Client: My target is small ribosomal subunit protein uS7c, a protein of the chloroplast ribosome's small subunit. The sequence may be only one domain of it.
Target: MSRRGTAEEKTAKSDPIYRNRLVNMLVNRILKHGKKSLAYQIIYRAVKKIQQKTETNPLSVLRQAIRGVTPDIAVKARRVGGSTHQVPIEIGSTQGKALAIRWLLGASRKRPGRNMAFQLSSELVDAAKGSGDAIRKKEETHRMAEANRAFAHFR
Starting binder, a 74-residue minibinder: SEDEAYMELFDILEEAVKKVEKSKPEDFEKIFDETNEGMMKIVEENPDNPDLRIFMAFLMFLLMQFMMQQIEDQ
What does the binding site look like?

Consultant: It is mostly helical and mixes two kinds of surface. One is greasy, with target residues such as L26, I30, I43, V47, L59, L105 and L120. The other is basic, with R29, R63, R102 and R109.

Client: And how does the starting binder sit on it?

Consultant: It uses three helices. On helix 1, Y6, M7, F10 and V17 meet nonpolar target residues, while E14 forms a salt bridge with the target's R63. On helix 2, E29 and D33 pair with the target's R29. Helix 3 supplies most of the greasy contacts, through residues such as F55, F58, F61 and L62. Every structure and outcome we discuss is computed, not measured: a "binding effect" here means a model's prediction, and whether any of these designs really binds is unknown.

Client: The starting design is our first reference, then. Is the F61M mutant worth synthesizing if my goal is tighter binding?

Consultant: Yes, likely worth it: predicted binding improves, and F61M joins the reference. On helix 3, F61 touches the target's I30, Y40, Y44 and V47. M61 keeps I30, Y44 and V47 and exchanges Y40 for I43. Perhaps methionine's flexible, nonpolar chain suits this greasy patch better than a rigid ring.

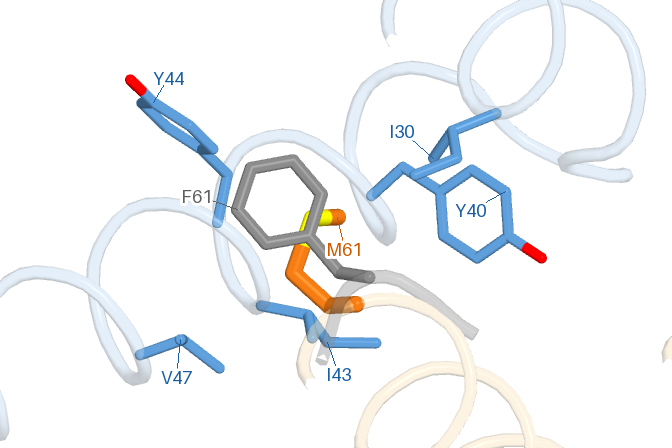
F61M, with the old side chain in gray, the new one in orange and target residues I30, Y40, I43, Y44 and V47 in blue. Throughout, dashed lines are the polar contacts of just the one model drawn; a bond that most other predictions lack is treated as absent in the text.

Client: How would you describe the impact of E14M on binding?

Consultant: Negative, most likely, and strongly so; the reference stays as it is. E14, on helix 1, forms a salt bridge with the target's R63. Methionine has no charge to offer that arginine, which probably explains the loss. The mutant's own pose is too uncertain to read new contacts from.

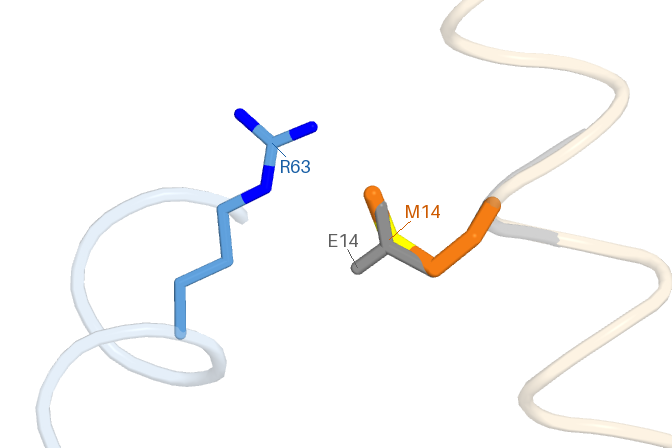
E14M, laid onto the earlier design's pose, with target residue R63.

Client: What's R53D likely to do to binding?

Consultant: Likely diminish it, by a wide margin, so the mutation is dropped. R53 is near the start of helix 3. Neither the arginine nor the aspartate holds a steady contact with the target, so the contacts don't explain the predicted drop. The mutation does reverse the charge, but how that matters here is unclear.

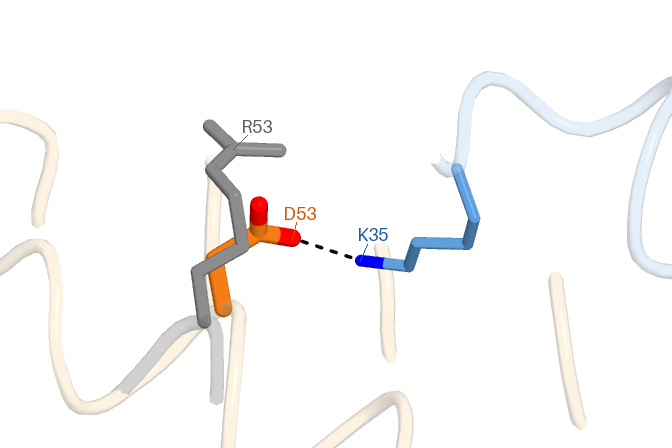
R53D, with target residue K35.

Client: Does D3Y improve complementarity at the interface with the target?

Consultant: No, predicted binding worsens greatly, and the reference is unchanged. D3 lies at the start of helix 1 and forms a salt bridge with the target's R102. Tyrosine is neutral at this position, so the likely cost is that charge pairing. Where the new ring would settle is not predicted reliably.

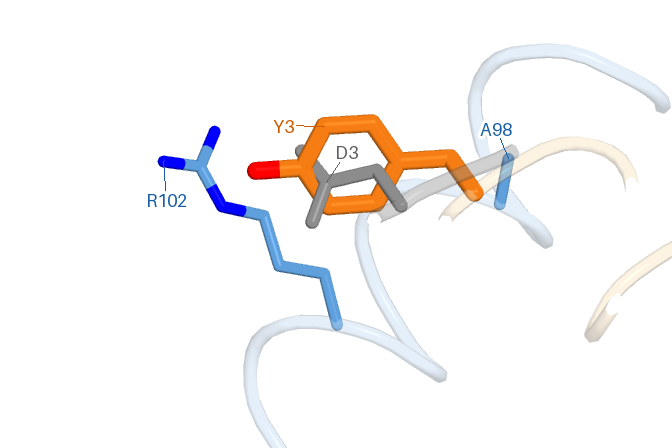
D3Y, with target residues A98 and R102.

Client: Is the Q65F mutant worth synthesizing for tighter binding?

Consultant: Yes, likely worth it: the predicted gain is large, and Q65F joins F61M in the reference. Q65, on helix 3, touches only the target's V47. F65 keeps V47 and adds Y44, K48 and Q51. A large aromatic ring probably covers this mostly nonpolar spot better than a polar amide does.

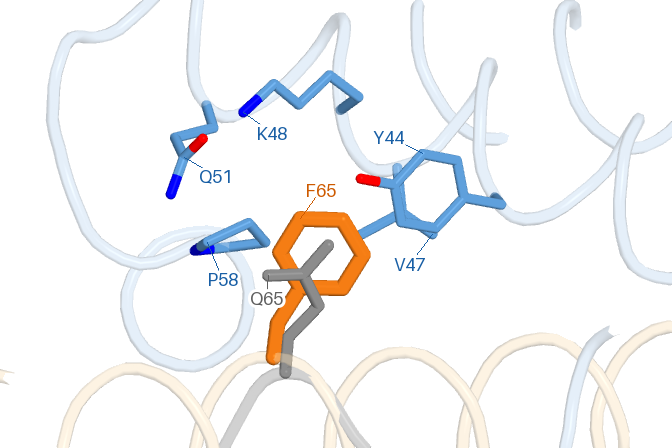
Q65F, with target residues Y44, V47, K48, Q51 and P58.

Client: How would you describe the impact of Y6K and E72Y, made together?

Consultant: Negative, most likely, and severe; neither mutation is kept. Y6, on helix 1, rests against the target's I101 and L105. E72, near the end of helix 3, makes only slight contact with R19. Lysine would put a positive charge near a basic, greasy patch, a plausible problem. Still, the two changes came together, so the blame can't be assigned, and the mutant's pose is unreliable.

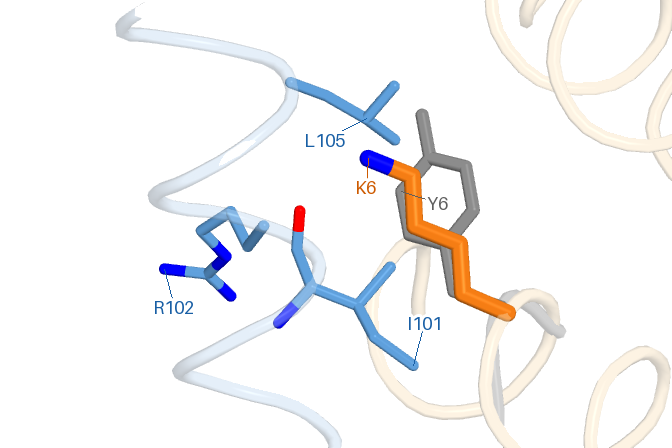
Y6K, laid onto the earlier design's pose, with target residues I101, R102 and L105.

Client: What's D51R likely to do to binding?

Consultant: Likely diminish it, and heavily, so D51 stays. This aspartate, at the start of helix 3, forms a salt bridge with the target's R109. Arginine removes the negative partner and sets like charge against like, which probably accounts for the result. No trustworthy placement emerges for R51.

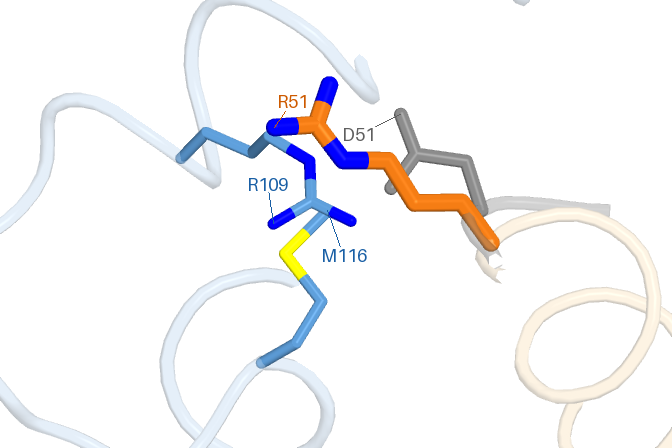
D51R, laid onto the earlier design's pose, with target residues R109 and M116.

Client: Does the pair F66L and M67L improve complementarity?

Consultant: No, predicted binding worsens sharply, and the reference stands. Both residues are on helix 3. F66 touches the target's L59, and L66 loses steady contact altogether. M67 touches L26, and L67 still does. The visible loss is therefore at position 66, perhaps because leucine is smaller than phenylalanine, but this pair alone can't separate the two effects.

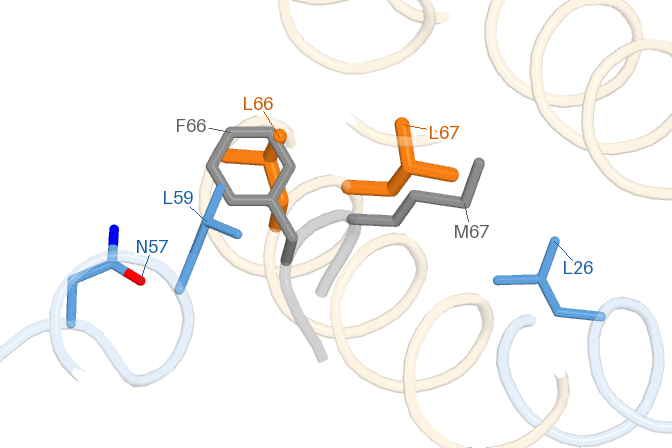
F66L and M67L, with target residues L26, N57 and L59.

Client: Is the mutant with E14P and Q69N worth synthesizing?

Consultant: No, it probably binds far worse, and both mutations are set aside. E14 holds the salt bridge to the target's R63, while Q69, late in helix 3, hydrogen-bonds to N57. Proline has no charge and tends to disrupt helices, a likely source of trouble. Q69N was never separated from it, though, and the mutant's contacts can't be read with confidence.

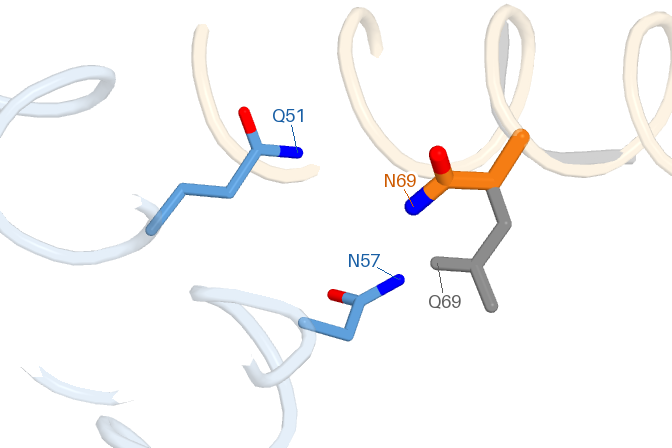
Q69N, laid onto the earlier design's pose, with target residues Q51 and N57.

Client: How would you describe the impact of L13M with F55W?

Consultant: Negative, most likely, and large; the reference keeps L13 and F55. L13, on helix 1, meets the target's L59, and F55, on helix 3, meets I101 and L105. Both replacements remain largely nonpolar, so lost greasiness is not an obvious cause. Tryptophan's extra bulk may be hard to fit, but the pair doesn't show which change hurts, and the predicted pose is too uncertain to help.

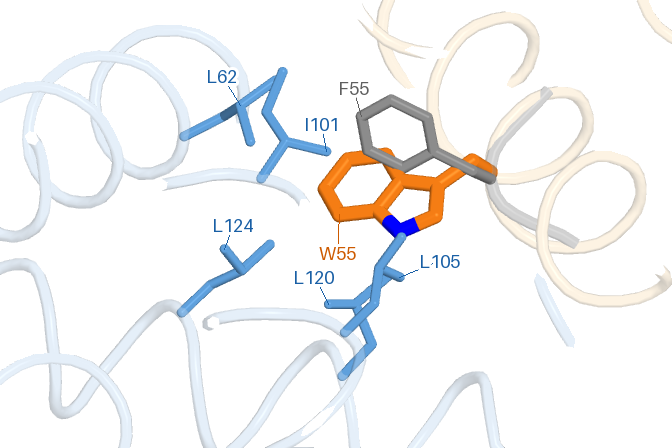
F55W, laid onto the earlier design's pose, with target residues L62, I101, L105, L120 and L124.

Client: What's I54T likely to do to binding?

Consultant: Likely diminish it, by a lot, so I54 remains. On helix 3, I54 touches the target's M116; T54 has no steady contact. The whole pose also shifts, and the binder's M7 loses K97 while its F58 loses I50. Threonine is more polar than isoleucine, which probably suits a methionine neighbor less well.

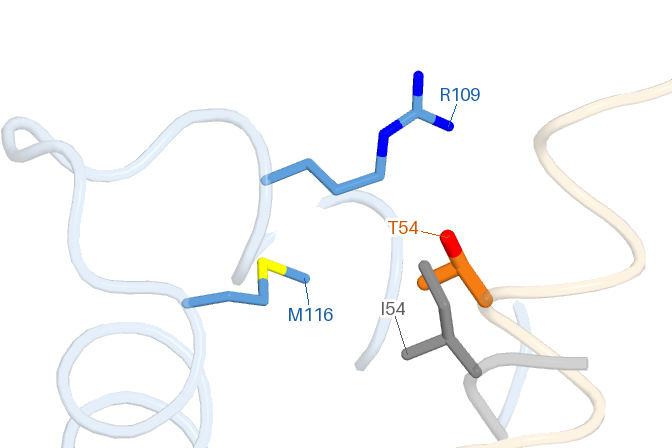
I54T, with target residues R109 and M116.

Client: Does F58Q improve complementarity at the interface?

Consultant: No, predicted binding worsens dramatically, and the mutation is not carried forward. F58, midway along helix 3, reaches the target's V47, I50, L120, S121 and L124. Glutamine is polar and lacks the ring, a poor match for so many nonpolar neighbors. Its own contacts can't be predicted with confidence.

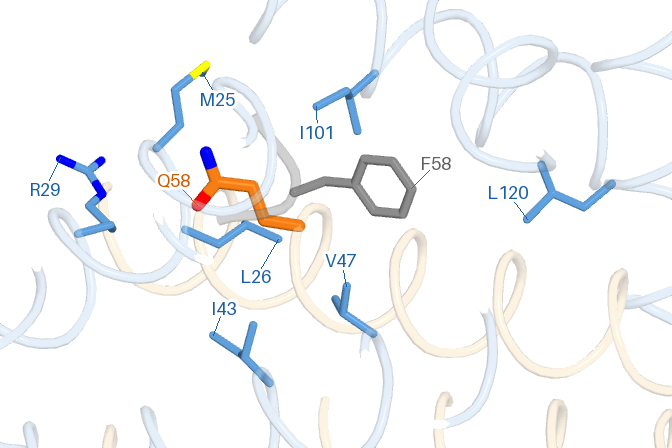
F58Q, with target residues M25, L26, R29, I43, V47, I101 and L120.

Client: F58L keeps that position nonpolar. Is it worth synthesizing?

Consultant: Probably not; predicted binding is again far worse, and F58 stays. Of the phenylalanine's five target contacts, L58 keeps only L120. The binder's M61 also loses V47. Leucine is greasy but smaller and not aromatic, so this position seems to need the size or the ring, not just a nonpolar side chain.

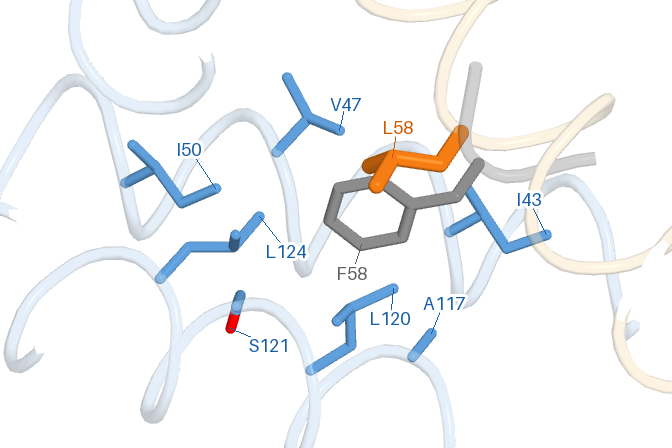
F58L, with target residues I43, V47, I50, A117, L120, S121 and L124.

Client: How would you describe the impact of F66L on its own?

Consultant: Negative, most likely, and large, so F66 is retained. L66 makes only slight contact with the target's N57 and L59, where F66 rests firmly on L59. Contacts also disappear elsewhere: D33 with R29, M61 with I30 and I71 with R19. The smaller side chain probably fills this spot less well. F66L is thus harmful by itself in the predictions, while M67L remains untested alone.

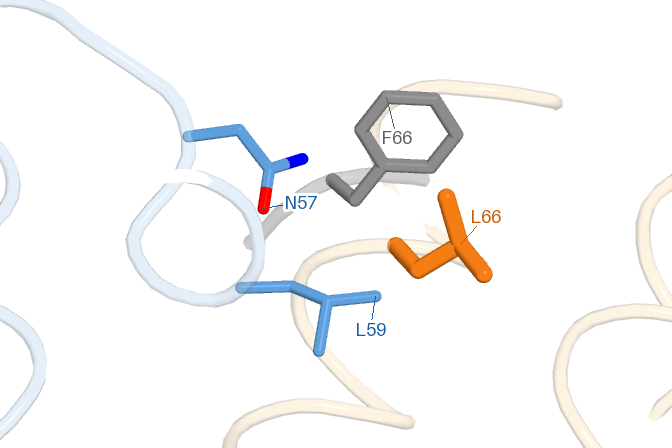
F66L, with target residues N57 and L59.

Client: What's D51G likely to do to binding?

Consultant: Likely diminish it, strongly, and the reference is unchanged. G51 has no steady target contact, so the salt bridge to the target's R109 is gone, and the pose shifts. D51R adds a clashing charge and D51G adds none, yet both are predicted to do badly. What they share is the missing negative charge, the likeliest common cause.

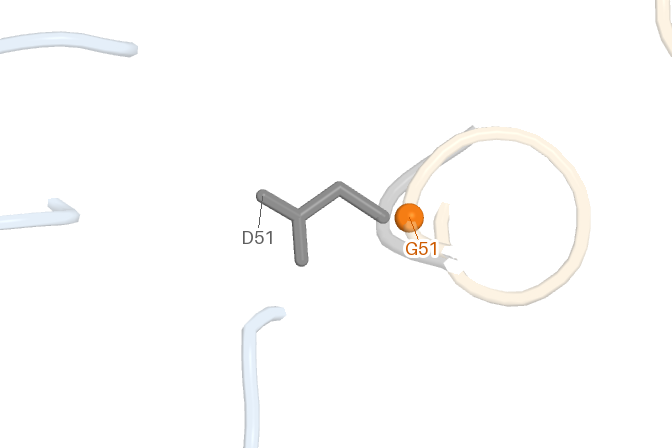
D51G, with the old binder laid onto the new pose and no target residue close enough to be drawn.

Client: Does D3W improve complementarity with the target?

Consultant: No, predicted binding worsens by a large margin, and D3 stays. As with D3Y, an aromatic side chain replaces the acid that pairs with the target's R102. Losing the negative charge probably outweighs whatever a ring could offer. The pose is again too unsure to show where the tryptophan goes.

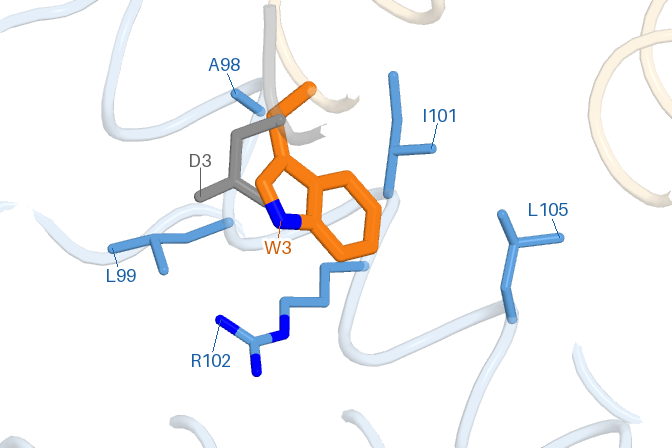
D3W, with target residues A98, L99, I101, R102 and L105.

Client: Is the mutant with M68Q and I71T, both late in helix 3, worth synthesizing?

Consultant: Yes, likely worth it: predicted binding improves, and both mutations enter the reference. The contacts don't explain why. M68 touches the target's V23, whereas Q68 only grazes N20. I71 touches R19 and L22, whereas T71 has no steady contact. F32 and D33 also lose R29, and M61 loses I30. Both new side chains are more polar, but the gain belongs to the pair, not to either one.

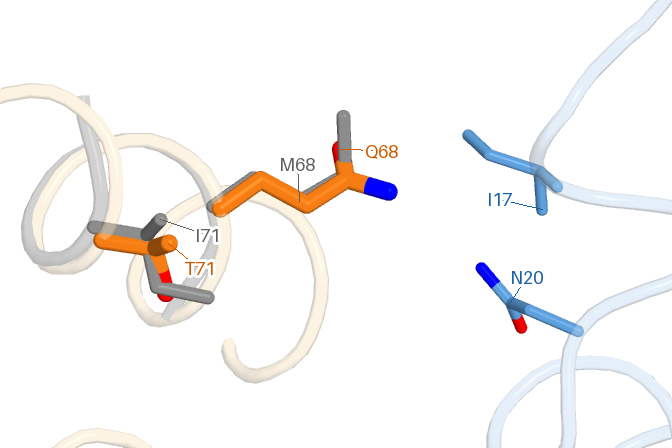
M68Q and I71T, with the old binder laid onto the new pose and target residues I17 and N20.

Client: How would you describe the impact of T71E on binding?

Consultant: Negative, most likely, and very much so; T71 stays. The threonine has no steady target contact to lose, and the glutamate's placement is unreliable, so the contacts offer no explanation. A negative charge might look attractive against a basic target, but the prediction gives it no support here.

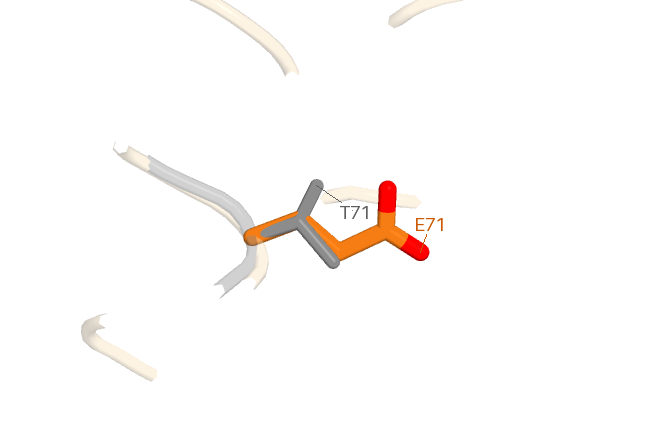
T71E, laid onto the earlier design's pose, with no target residue close enough to be drawn.

Client: Which design comes out best overall?

Consultant: The reference carrying F61M, Q65F, M68Q and I71T. It is predicted to bind far better than the starting design, with a confidently modelled interface.
Final binder: SEDEAYMELFDILEEAVKKVEKSKPEDFEKIFDETNEGMMKIVEENPDNPDLRIFMAFLMMLLMFFMQQQTEDQ

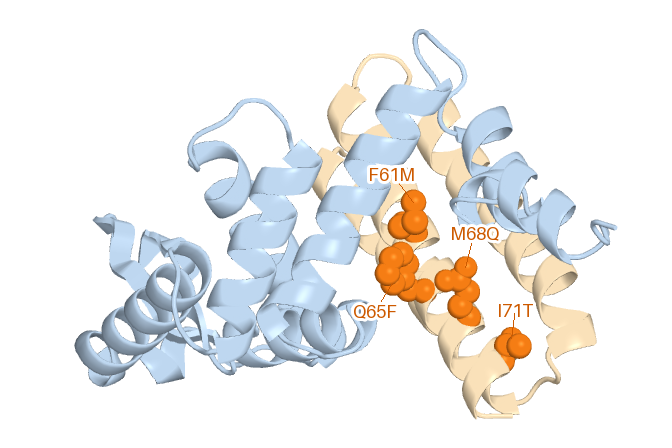
The whole final complex, with the target in pale blue, the binder in pale orange and the side chains that differ from the start as orange spheres.

Client: So what does this target want from a binder?

Consultant: The predictions favor two things: acids facing its arginines, and well-sized nonpolar side chains along helix 3.

For the acids, keep D3 for the target's R102, E14 for R63 and D51 for R109. Every replacement tried at these positions is predicted to be much worse, though E14P was tested only alongside Q69N.

For the greasy surface, keep phenylalanine at 58, where both glutamine and leucine fail in the predictions, and at 66, where leucine does. Keep isoleucine at 54 beside M116. Methionine is favored over phenylalanine at 61, and phenylalanine over glutamine at 65, where it spreads across Y44, V47, K48 and Q51. So "more aromatic" is not a general rule; each position has its own preference.

Avoid trading an interface acid for a neutral or positive residue, and avoid shrinking or polarizing the central nonpolar side chains. Late in helix 3, glutamine at 68 with threonine at 71 is favored as a pair, but glutamate at 71 is not. Leave R53 alone too: aspartate is predicted to do badly there, and in the final model R53 hydrogen-bonds to the backbone of the target's I30.

Some questions stay open. Y6K with E72Y, and L13M with F55W, were tried only as pairs, and neither Q69N nor M67L was tested alone, so their separate effects are unknown.